# Shaping a nanobody against a ClpX-type ZB domain

The starting design is a nanobody (VHH) modeled against a ClpX-type ZB domain-containing protein, resting mainly on a hydrophobic, helical surface.

Target sequence: MASKRYSGICSGCGKKSDKLTPYLGMLLCEECLKEVEELGIKLAKAIGKVFGVEEERAVEIYRESVKEVTKLYEKYIVDEKKDVG

Starting nanobody: QVQLQESGGGLVQAGGSLRLSCAASEHTVSIMLSGWFRQAPGKEREFVAAITRSGSSTYYADSVKGRFTISRDNAKRTQYLQMSSLKPEDTAVYYCAAVTIGVLRGLLFFEIYWGQGTQVTVSS

The two are predicted to dock like this:
């Protein structure tokens, strides 16, 4: 959470903000981030049951995957800016 | 749409080894976890092993720990299950699986893709 903050339109609620946090391929305000994270954790636990993975482990996998995927989206955005100039 | 294709199944003697492969039709940034399941006749499909997209974390069912190793080669879009010290109770159809996470206007959705399965038979 103490990482980069962005300005723009929140992907969740559509409101302008200067405190957006990257989350997967989204930019989210603090309120939407909490809601999306909570939903994501619930979904991850359900998927974990299909995979036979304990709930705590499923949440850990989810959070690690979110970090990795978010970094890839941010890297892509940065590379696009460098190419465009 | 990710399509998964398993290979490497077959008949092997108890104590032997076998390497399963699972090729994906494409890699996307949305794959978060992939792995293997198995299903013996008359039993429910059960988890065997999983690996994160980066390969940084691996997970195993207790019944296969120390005998099976999951790995991936992202350049080949392929994940592997190295099976060693095989036992008759490892006999099953083995399925490759991948979990993707997608986003559309703040809505999360998960998808699970399954391969068609490959038979592994371990004889005594």
């Amino acid at each position: 959470m103490a990482s980069k903050r962005y300005s723009g339109i929140c992907s969740g609620c559509g409101k302008k903000s200067d405190k957006l946090t990257p989350y997967l391929g989204m930019l989210l305000c603090e309120e939407c981030l909490k809601e999306v994270e909570e939903l994501g954790i619930k979904l991850a636990k359900a998927i974990g049951k299909v995979f036979g993975v304990e709930e705590e482990r499923a949440v850990e996998i989810y959070r690690e995957s979110v970090k990795e995927v978010t970094k890839l989206y941010e890297k892509y955005i940065v590379d696009e800016k460098k190419d465009v100039g | 749409q990710v399509q998964l294709q398993e290979s490497g199944g077959g008949l092997v003697q108890a104590g032997g080894s076998l390497r399963l492969s699972c090729a994906a039709s494409e890699h996307t940034v949305s794959i978060m976890l992939s792995g293997w399941f198995r299903q013996a006749p008359g039993k429910e499909r059960e988890f065997v092993a999983a690996i994160t997209r980066s390969g940084s974390s691996t997970y195993y069912a207790d019944s296969v720990k120390g005998r099976f190793t999951i790995s991936r080669d992202n350049a080949k879009r392929t994940q592997y299950l190295q099976m060693s010290s095989l036992k008759p109770e490892d006999t099953a159809v083995y399925y490759c699986a991948a979990v993707t996470i997608g986003v559309l206007r703040g809505l999360l959705f998960f998808e699970i893709y399954w391969g068609q399965g490959t038979q592994v038979t371990v004889s005594s």

Residues are numbered sequentially along each chain, without an antibody numbering scheme. The nanobody's Leu33 (CDR1), Phe37 and Phe47 (framework), and Val99 and Ile112 (CDR3) gather around target Phe51. Further CDR3 residues cover target Leu24, Met26, Leu43 and Tyr62, while CDR2 meets target Arg57, Ile61 and Glu64.

All structures and binding effects here are computed predictions, not measurements. Each trial makes substitutions in the nanobody and is compared with the parent, the best design so far.

## The hydrophobic face and its rim

What happens with Leu33Asp + Thr52Glu? The predicted effect is negative. In the parent, Leu33 lies against target Phe51 and Ile61, and Thr52 in CDR2 grazes target Glu64. The variant has no reliable pose, but burying one carboxylate and placing another near a glutamate could both be costly.

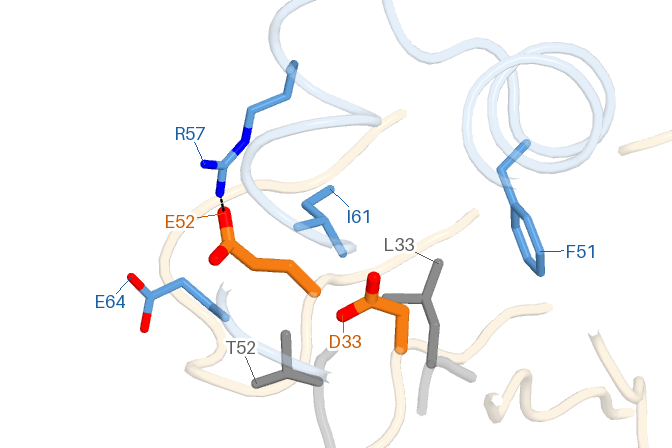
Leu33Asp + Thr52Glu near target Phe51, Ile61 and Glu64, with old side chains gray, new ones orange and target residues blue. The close-ups each come from a single predicted structure, whose polar contacts are dashed; the description keeps to bonds found in a majority of the models.

How does Met32His + Ile101Tyr fare? It ranks lower. Met32 in CDR1 and Ile101 in CDR3 both touch target Tyr62, with Met32 also making a backbone hydrogen bond to target Ser65 and Ile101 reaching target Leu24. Rings with polar groups may fit poorly here, though the new placement is too uncertain to tell.

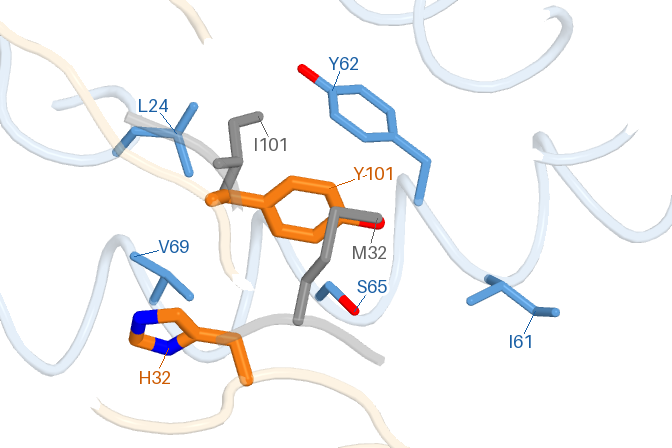
Met32His + Ile101Tyr near target Leu24, Tyr62 and Ser65.

What about Val29Leu + Arg53Lys? The prediction is essentially unchanged, and the parent stays. Position 29 in CDR1 trades target Leu72 and Tyr73 for Tyr76, while position 53 in CDR2 keeps a light touch on target Glu68 and loses one on Leu72. Both substitutions preserve side-chain character, which this rim seems to tolerate.

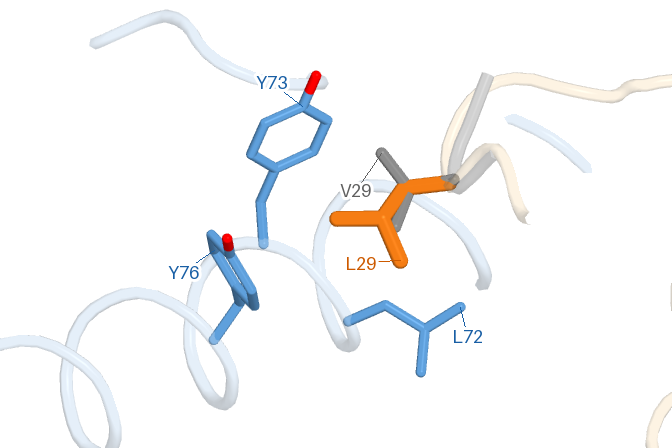
Val29Leu beside target Leu72, Tyr73 and Tyr76.

Where does Leu33Asp + Ser57Arg + Leu108Lys land? It comes out behind in the prediction, without a dependable pose. Besides Leu33's packing, the parent has a hydrogen bond from Ser57 in CDR2 to target Glu64, and Leu108 in CDR3 skims target Leu24, Val36 and Leu43. Arginine could pair with the glutamate, but the other new charges probably suit their oily surroundings badly.

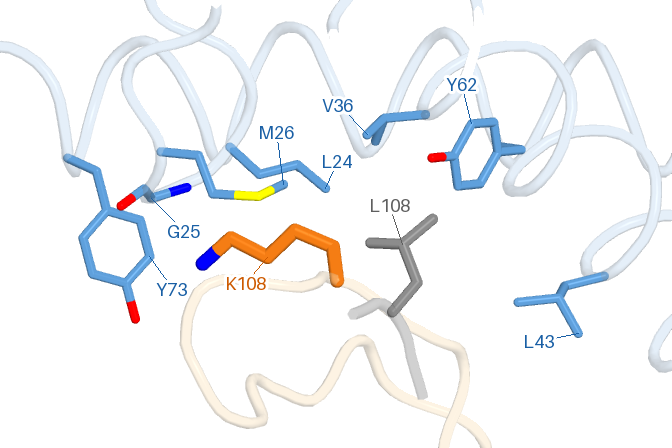
Leu108Lys near target Leu24, Val36, Leu43 and Tyr62.

What does Val99Arg + Ile101Leu do? Its predicted effect is negative, and the model cannot place it with confidence. Val99 sits against target Ile47 and Phe51, where a long, charged arginine would be hard to accommodate. The Ile101 substitution, beside target Leu24 and Tyr62, is chemically milder, but its share is unknown.

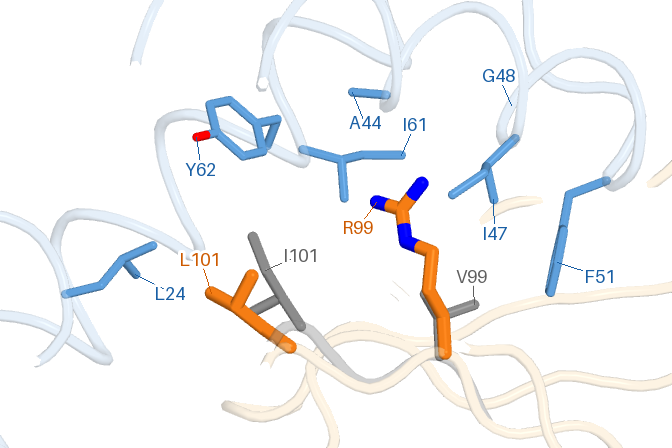
Val99Arg + Ile101Leu among target Leu24, Ile47, Phe51 and Tyr62.

How does Met32Gln + Val99Phe compare? This pair ranks lower and yields no trustworthy pose. Glutamine makes position 32 more polar next to target Tyr62, and phenylalanine adds bulk where Val99 meets target Ile47 and Phe51. Arginine and phenylalanine are both larger than valine, so space at position 99 may be limited.

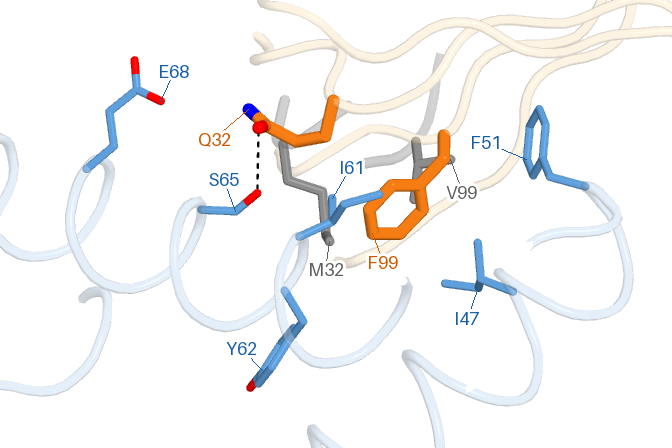
Met32Gln + Val99Phe near target Ile47, Phe51, Tyr62 and Ser65.

And Leu33Ile + Leu108His? The variant falls behind in the prediction, its placement unresolved. Isoleucine branches closer to the backbone than leucine, which could disturb packing against target Phe51 and Ile61. Histidine brings a polar ring to the nonpolar patch around target Val36 and Leu43. Either could be responsible.

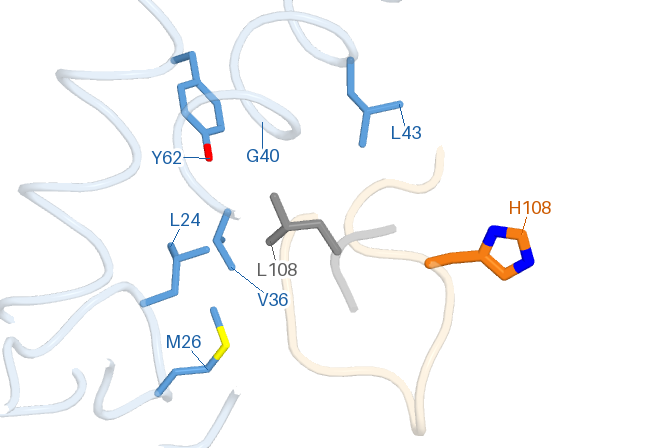
Leu108His, laid onto the parent's pose, near target Leu24, Val36 and Leu43.

What follows from Tyr59His + Ile101Gly? The design ranks lower, with no firm pose to inspect. Tyr59 in CDR2 covers target Arg57 and Ile61, and histidine offers a smaller ring. Glycine removes the side chain that touches target Leu24 and Tyr62 and may loosen CDR3.

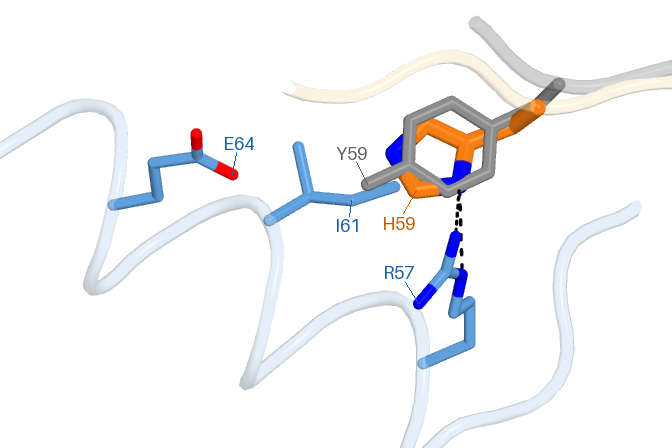
Tyr59His beside target Arg57, Ile61 and Glu64.

## Around target Tyr62 and Leu24

What is the result of Ile31Asn + Met32Phe + Val103His? It comes out ahead in the prediction and becomes the parent. Where methionine touched target Tyr62 and Ser65, Phe32 reaches target Ala44, Ile47, Ile61 and Tyr62, apparently filling a hydrophobic space between helices. Position 31 in CDR1, previously without steady contact, takes over the backbone hydrogen bond to target Ser65 and meets Val69.

In CDR3, His103 keeps valine's contacts with target Leu24 and Met26 and adds a hydrogen bond to the backbone of target Gly25. Elsewhere, nanobody Phe47 and Ala50 gain contacts with target Gly52 and Phe51 respectively, while Val29 leaves target Tyr73. No single substitution can take the credit.

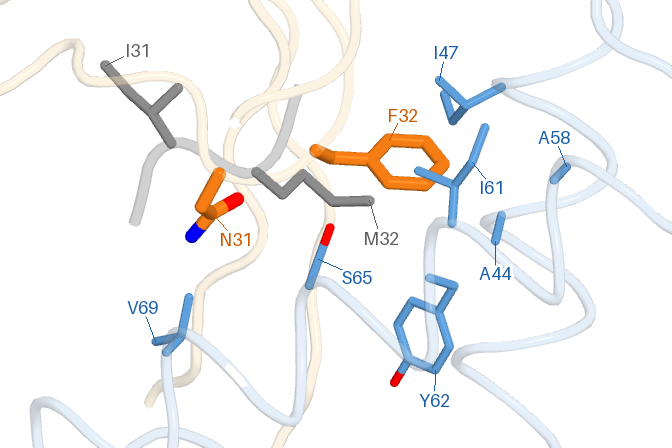
Ile31Asn + Met32Phe with target Ala44, Ile47, Ile61, Tyr62, Ser65 and Val69.

How does His103Val + Leu108Ile perform? The predicted effect is positive, and both are carried forward. Restoring valine gives up the bond to target Gly25 but retains packing on Leu24 and Met26. Meanwhile, position 108 extends from target Val36 to Leu24, Leu39, Gly40 and Tyr62. That broader hydrophobic fit plausibly outweighs the lost bond.

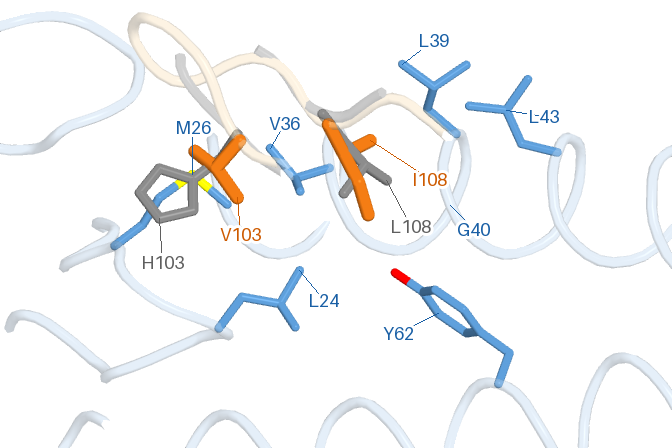
His103Val + Leu108Ile with target Leu24, Met26, Val36, Leu39, Gly40 and Tyr62.

What comes of Ser34Met + Ile108Tyr? It ranks far lower, and no credible pose emerges. Ser34 in CDR1 only brushes target Phe51, whereas Ile108 nestles against target Leu24, Val36, Leu39, Gly40 and Tyr62. Both replacements are larger, so crowding at either site is a reasonable guess.

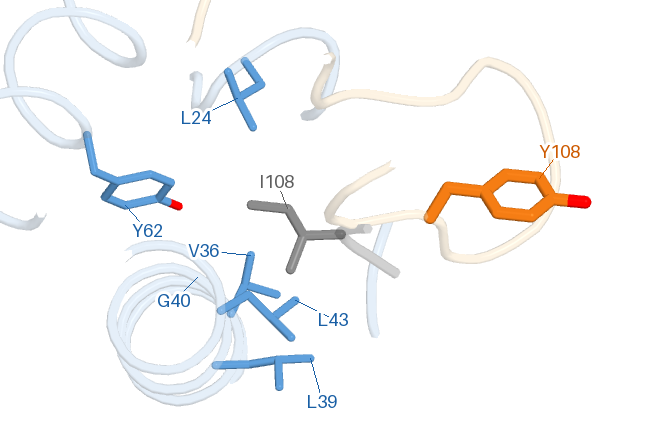
Ile108Tyr, overlaid on the parent's pose, among target Leu24, Val36, Leu39 and Tyr62.

## From target Phe51 and Ile61 to Leu43

How do the rings of Leu33Phe + Tyr59Phe fare? They come out far behind in the prediction, leaving the binding geometry uncertain. In this parent, Leu33 rests on target Phe51 and Tyr59 on target Val53 and Ile61. One substitution adds bulk and the other removes a hydroxyl, so hydrophobic character alone does not appear to be enough.

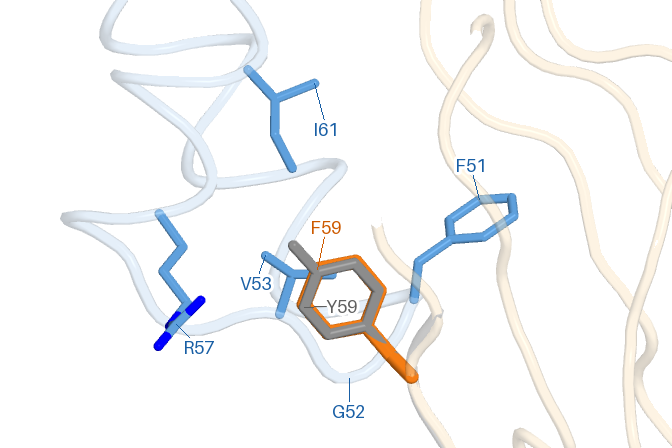
Tyr59Phe, overlaid on the parent's pose, near target Val53, Arg57 and Ile61.

What changes with Thr52Ser + Phe109Val? The design ranks higher and becomes the parent. Ser52 touches target Ile61 just as threonine did. Val109 in CDR3 loses phenylalanine's faint contact with target Leu43, and Ile108 lets go of target Val36. These contacts do not explain the gain.

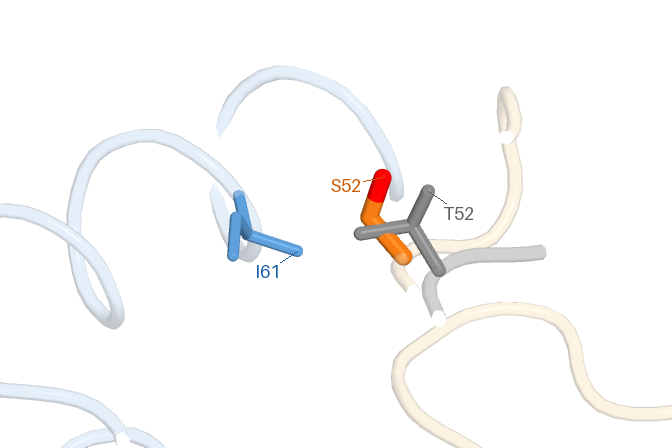
Thr52Ser beside target Ile61.

Where does Arg53Thr + Phe110Trp rank? Far lower than the parent. Trp110 in CDR3 keeps phenylalanine's contacts with target Leu43, Ala44, Ile47 and Tyr62 and adds Gly40. However, Ile108 shifts from target Leu39 and Tyr62 toward Met26 and Val36, suggesting that the bigger ring displaces it. Thr53 still grazes target Ser65 but loses arginine's reach to Glu68 and Leu72, along with its positive charge.

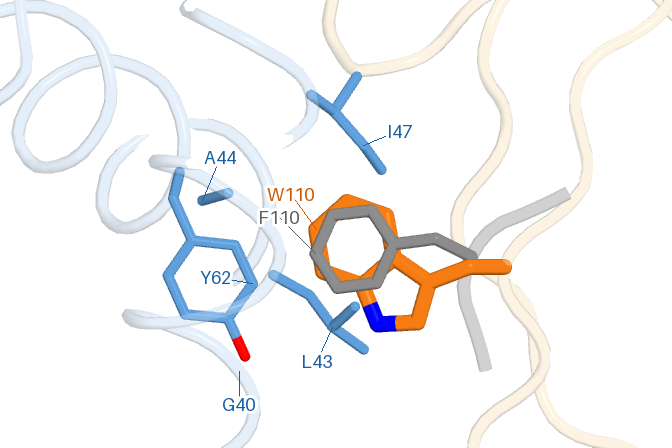
Phe110Trp against target Gly40, Leu43, Ala44, Ile47 and Tyr62.

What does Ala97Val + Val103Ala + Phe110Ser bring? The predicted effect is strongly negative. Position 97 in CDR3 still touches target Phe51, but Ala103 loses target Leu24 and holds only Met26. Ser110 retains target Leu43 while giving up Ala44, Ile47 and Tyr62. Ile108 also slips off target Leu24, though it regains Val36. The smaller side chains probably leave hydrophobic surface uncovered.

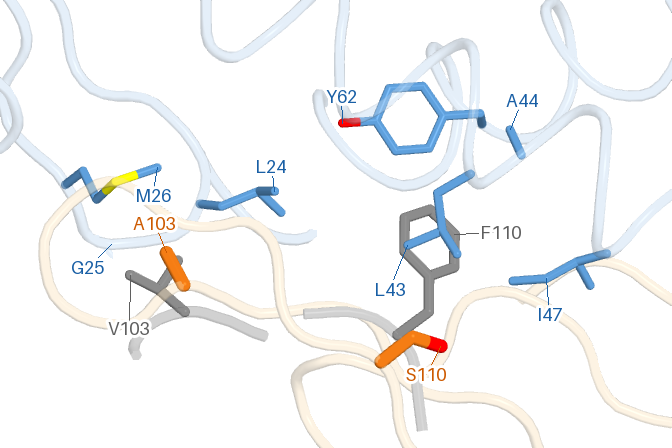
Val103Ala + Phe110Ser near target Leu24, Met26, Leu43, Ile47 and Tyr62.

How about Ser34Leu + Tyr59Val? This one comes out behind in the prediction. Leu34 hardly touches target Phe51, much like serine, and Val59 keeps target Val53 but loses Ile61. Nanobody Ser57 picks up target Ile61 and Ser56 bonds to target Glu64, while Leu33 loses target Val53. The rearrangement seems not to replace what tyrosine provides.

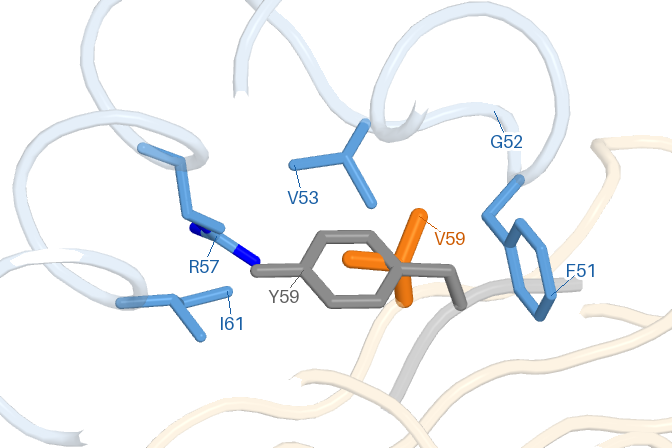
Tyr59Val near target Val53, Arg57 and Ile61.

## CDR3 between target Tyr73 and Ile47

What is the effect of Gly102Asp + Val103His? It is positive in the prediction, and the pair enters the parent. Glycine had no steady contact, whereas Asp102 hydrogen-bonds to target Tyr73. His103 keeps target Leu24 and Met26, restores the bond to Gly25's backbone and also touches Tyr73. An earlier design advanced while dropping this histidine, so its value may depend on its neighbors.

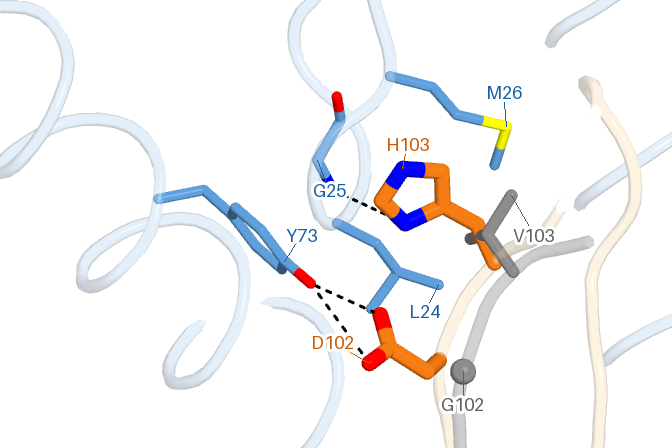
Gly102Asp + Val103His with target Leu24, Gly25, Met26 and Tyr73.

What happens with Phe110Pro + Ile112Val? The variant ranks far lower. Pro110 holds target Leu43 but loses Ala44, Ile47 and Tyr62. Ile101 moves toward the vacated surface, and both it and Ile108 leave target Leu24. Position 112 has no steady contact before or after, so losing the ring and constraining the backbone at 110 is the likelier cause.

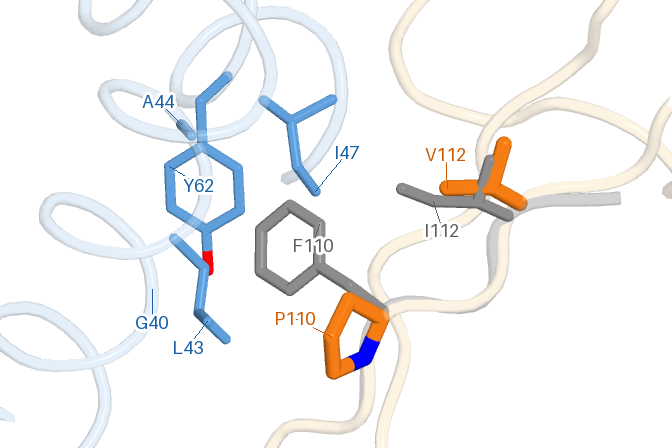
Phe110Pro + Ile112Val near target Leu43, Ala44, Ile47 and Tyr62.

## The whole interface

The best design carries Ile31Asn + Met32Phe + Thr52Ser + Gly102Asp + Val103His + Leu108Ile + Phe109Val. It ranks far higher than the start, and its predicted interface is confident.

Final nanobody: QVQLQESGGGLVQAGGSLRLSCAASEHTVSNFLSGWFRQAPGKEREFVAAISRSGSSTYYADSVKGRFTISRDNAKRTQYLQMSSLKPEDTAVYYCAAVTIDHLRGLIVFEIYWGQGTQVTVSS

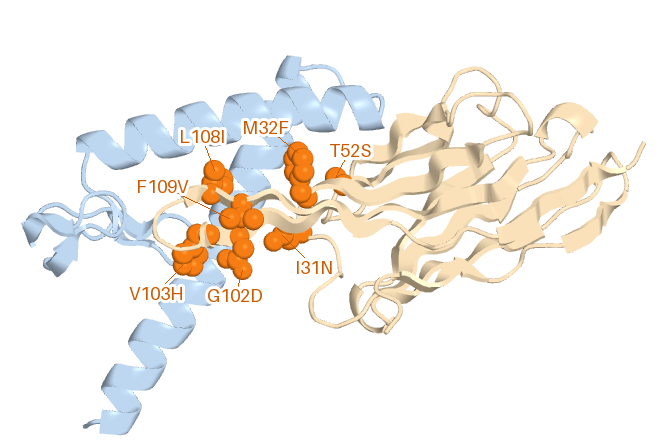
The final complex, with the target pale blue, the nanobody pale orange and side chains that differ from the start as orange spheres.

The predictions favor a closely fitted hydrophobic center. Nanobody Phe32 and Phe110 share target Ala44, Ile47 and Tyr62. Leu33, Phe37, Phe47, Ala50, Ala97 and Val99 surround target Phe51, while the branched side chains of Ile101 and Ile108 bridge target Leu24 and Tyr62.

Around that center, the favored design has polar partners. Nanobody Asn31 makes a backbone hydrogen bond to target Ser65, Asp102 bonds to target Tyr73, and His103 to target Gly25's backbone. Nanobody Arg53 forms a salt bridge with target Glu68. Nanobody Ser57 and Tyr59 both bond to target Arg57, with the tyrosine also covering target Val53 and Ile61.

Because the substitutions come in groups, individual preferences remain inferences. Still, the predictions argue against charges at nanobody positions 33, 99 and 108, extra bulk at those sites or at 34, and replacing Tyr59. They also favor keeping phenylalanine at 110, since designs with tryptophan, serine or proline there all rank far lower.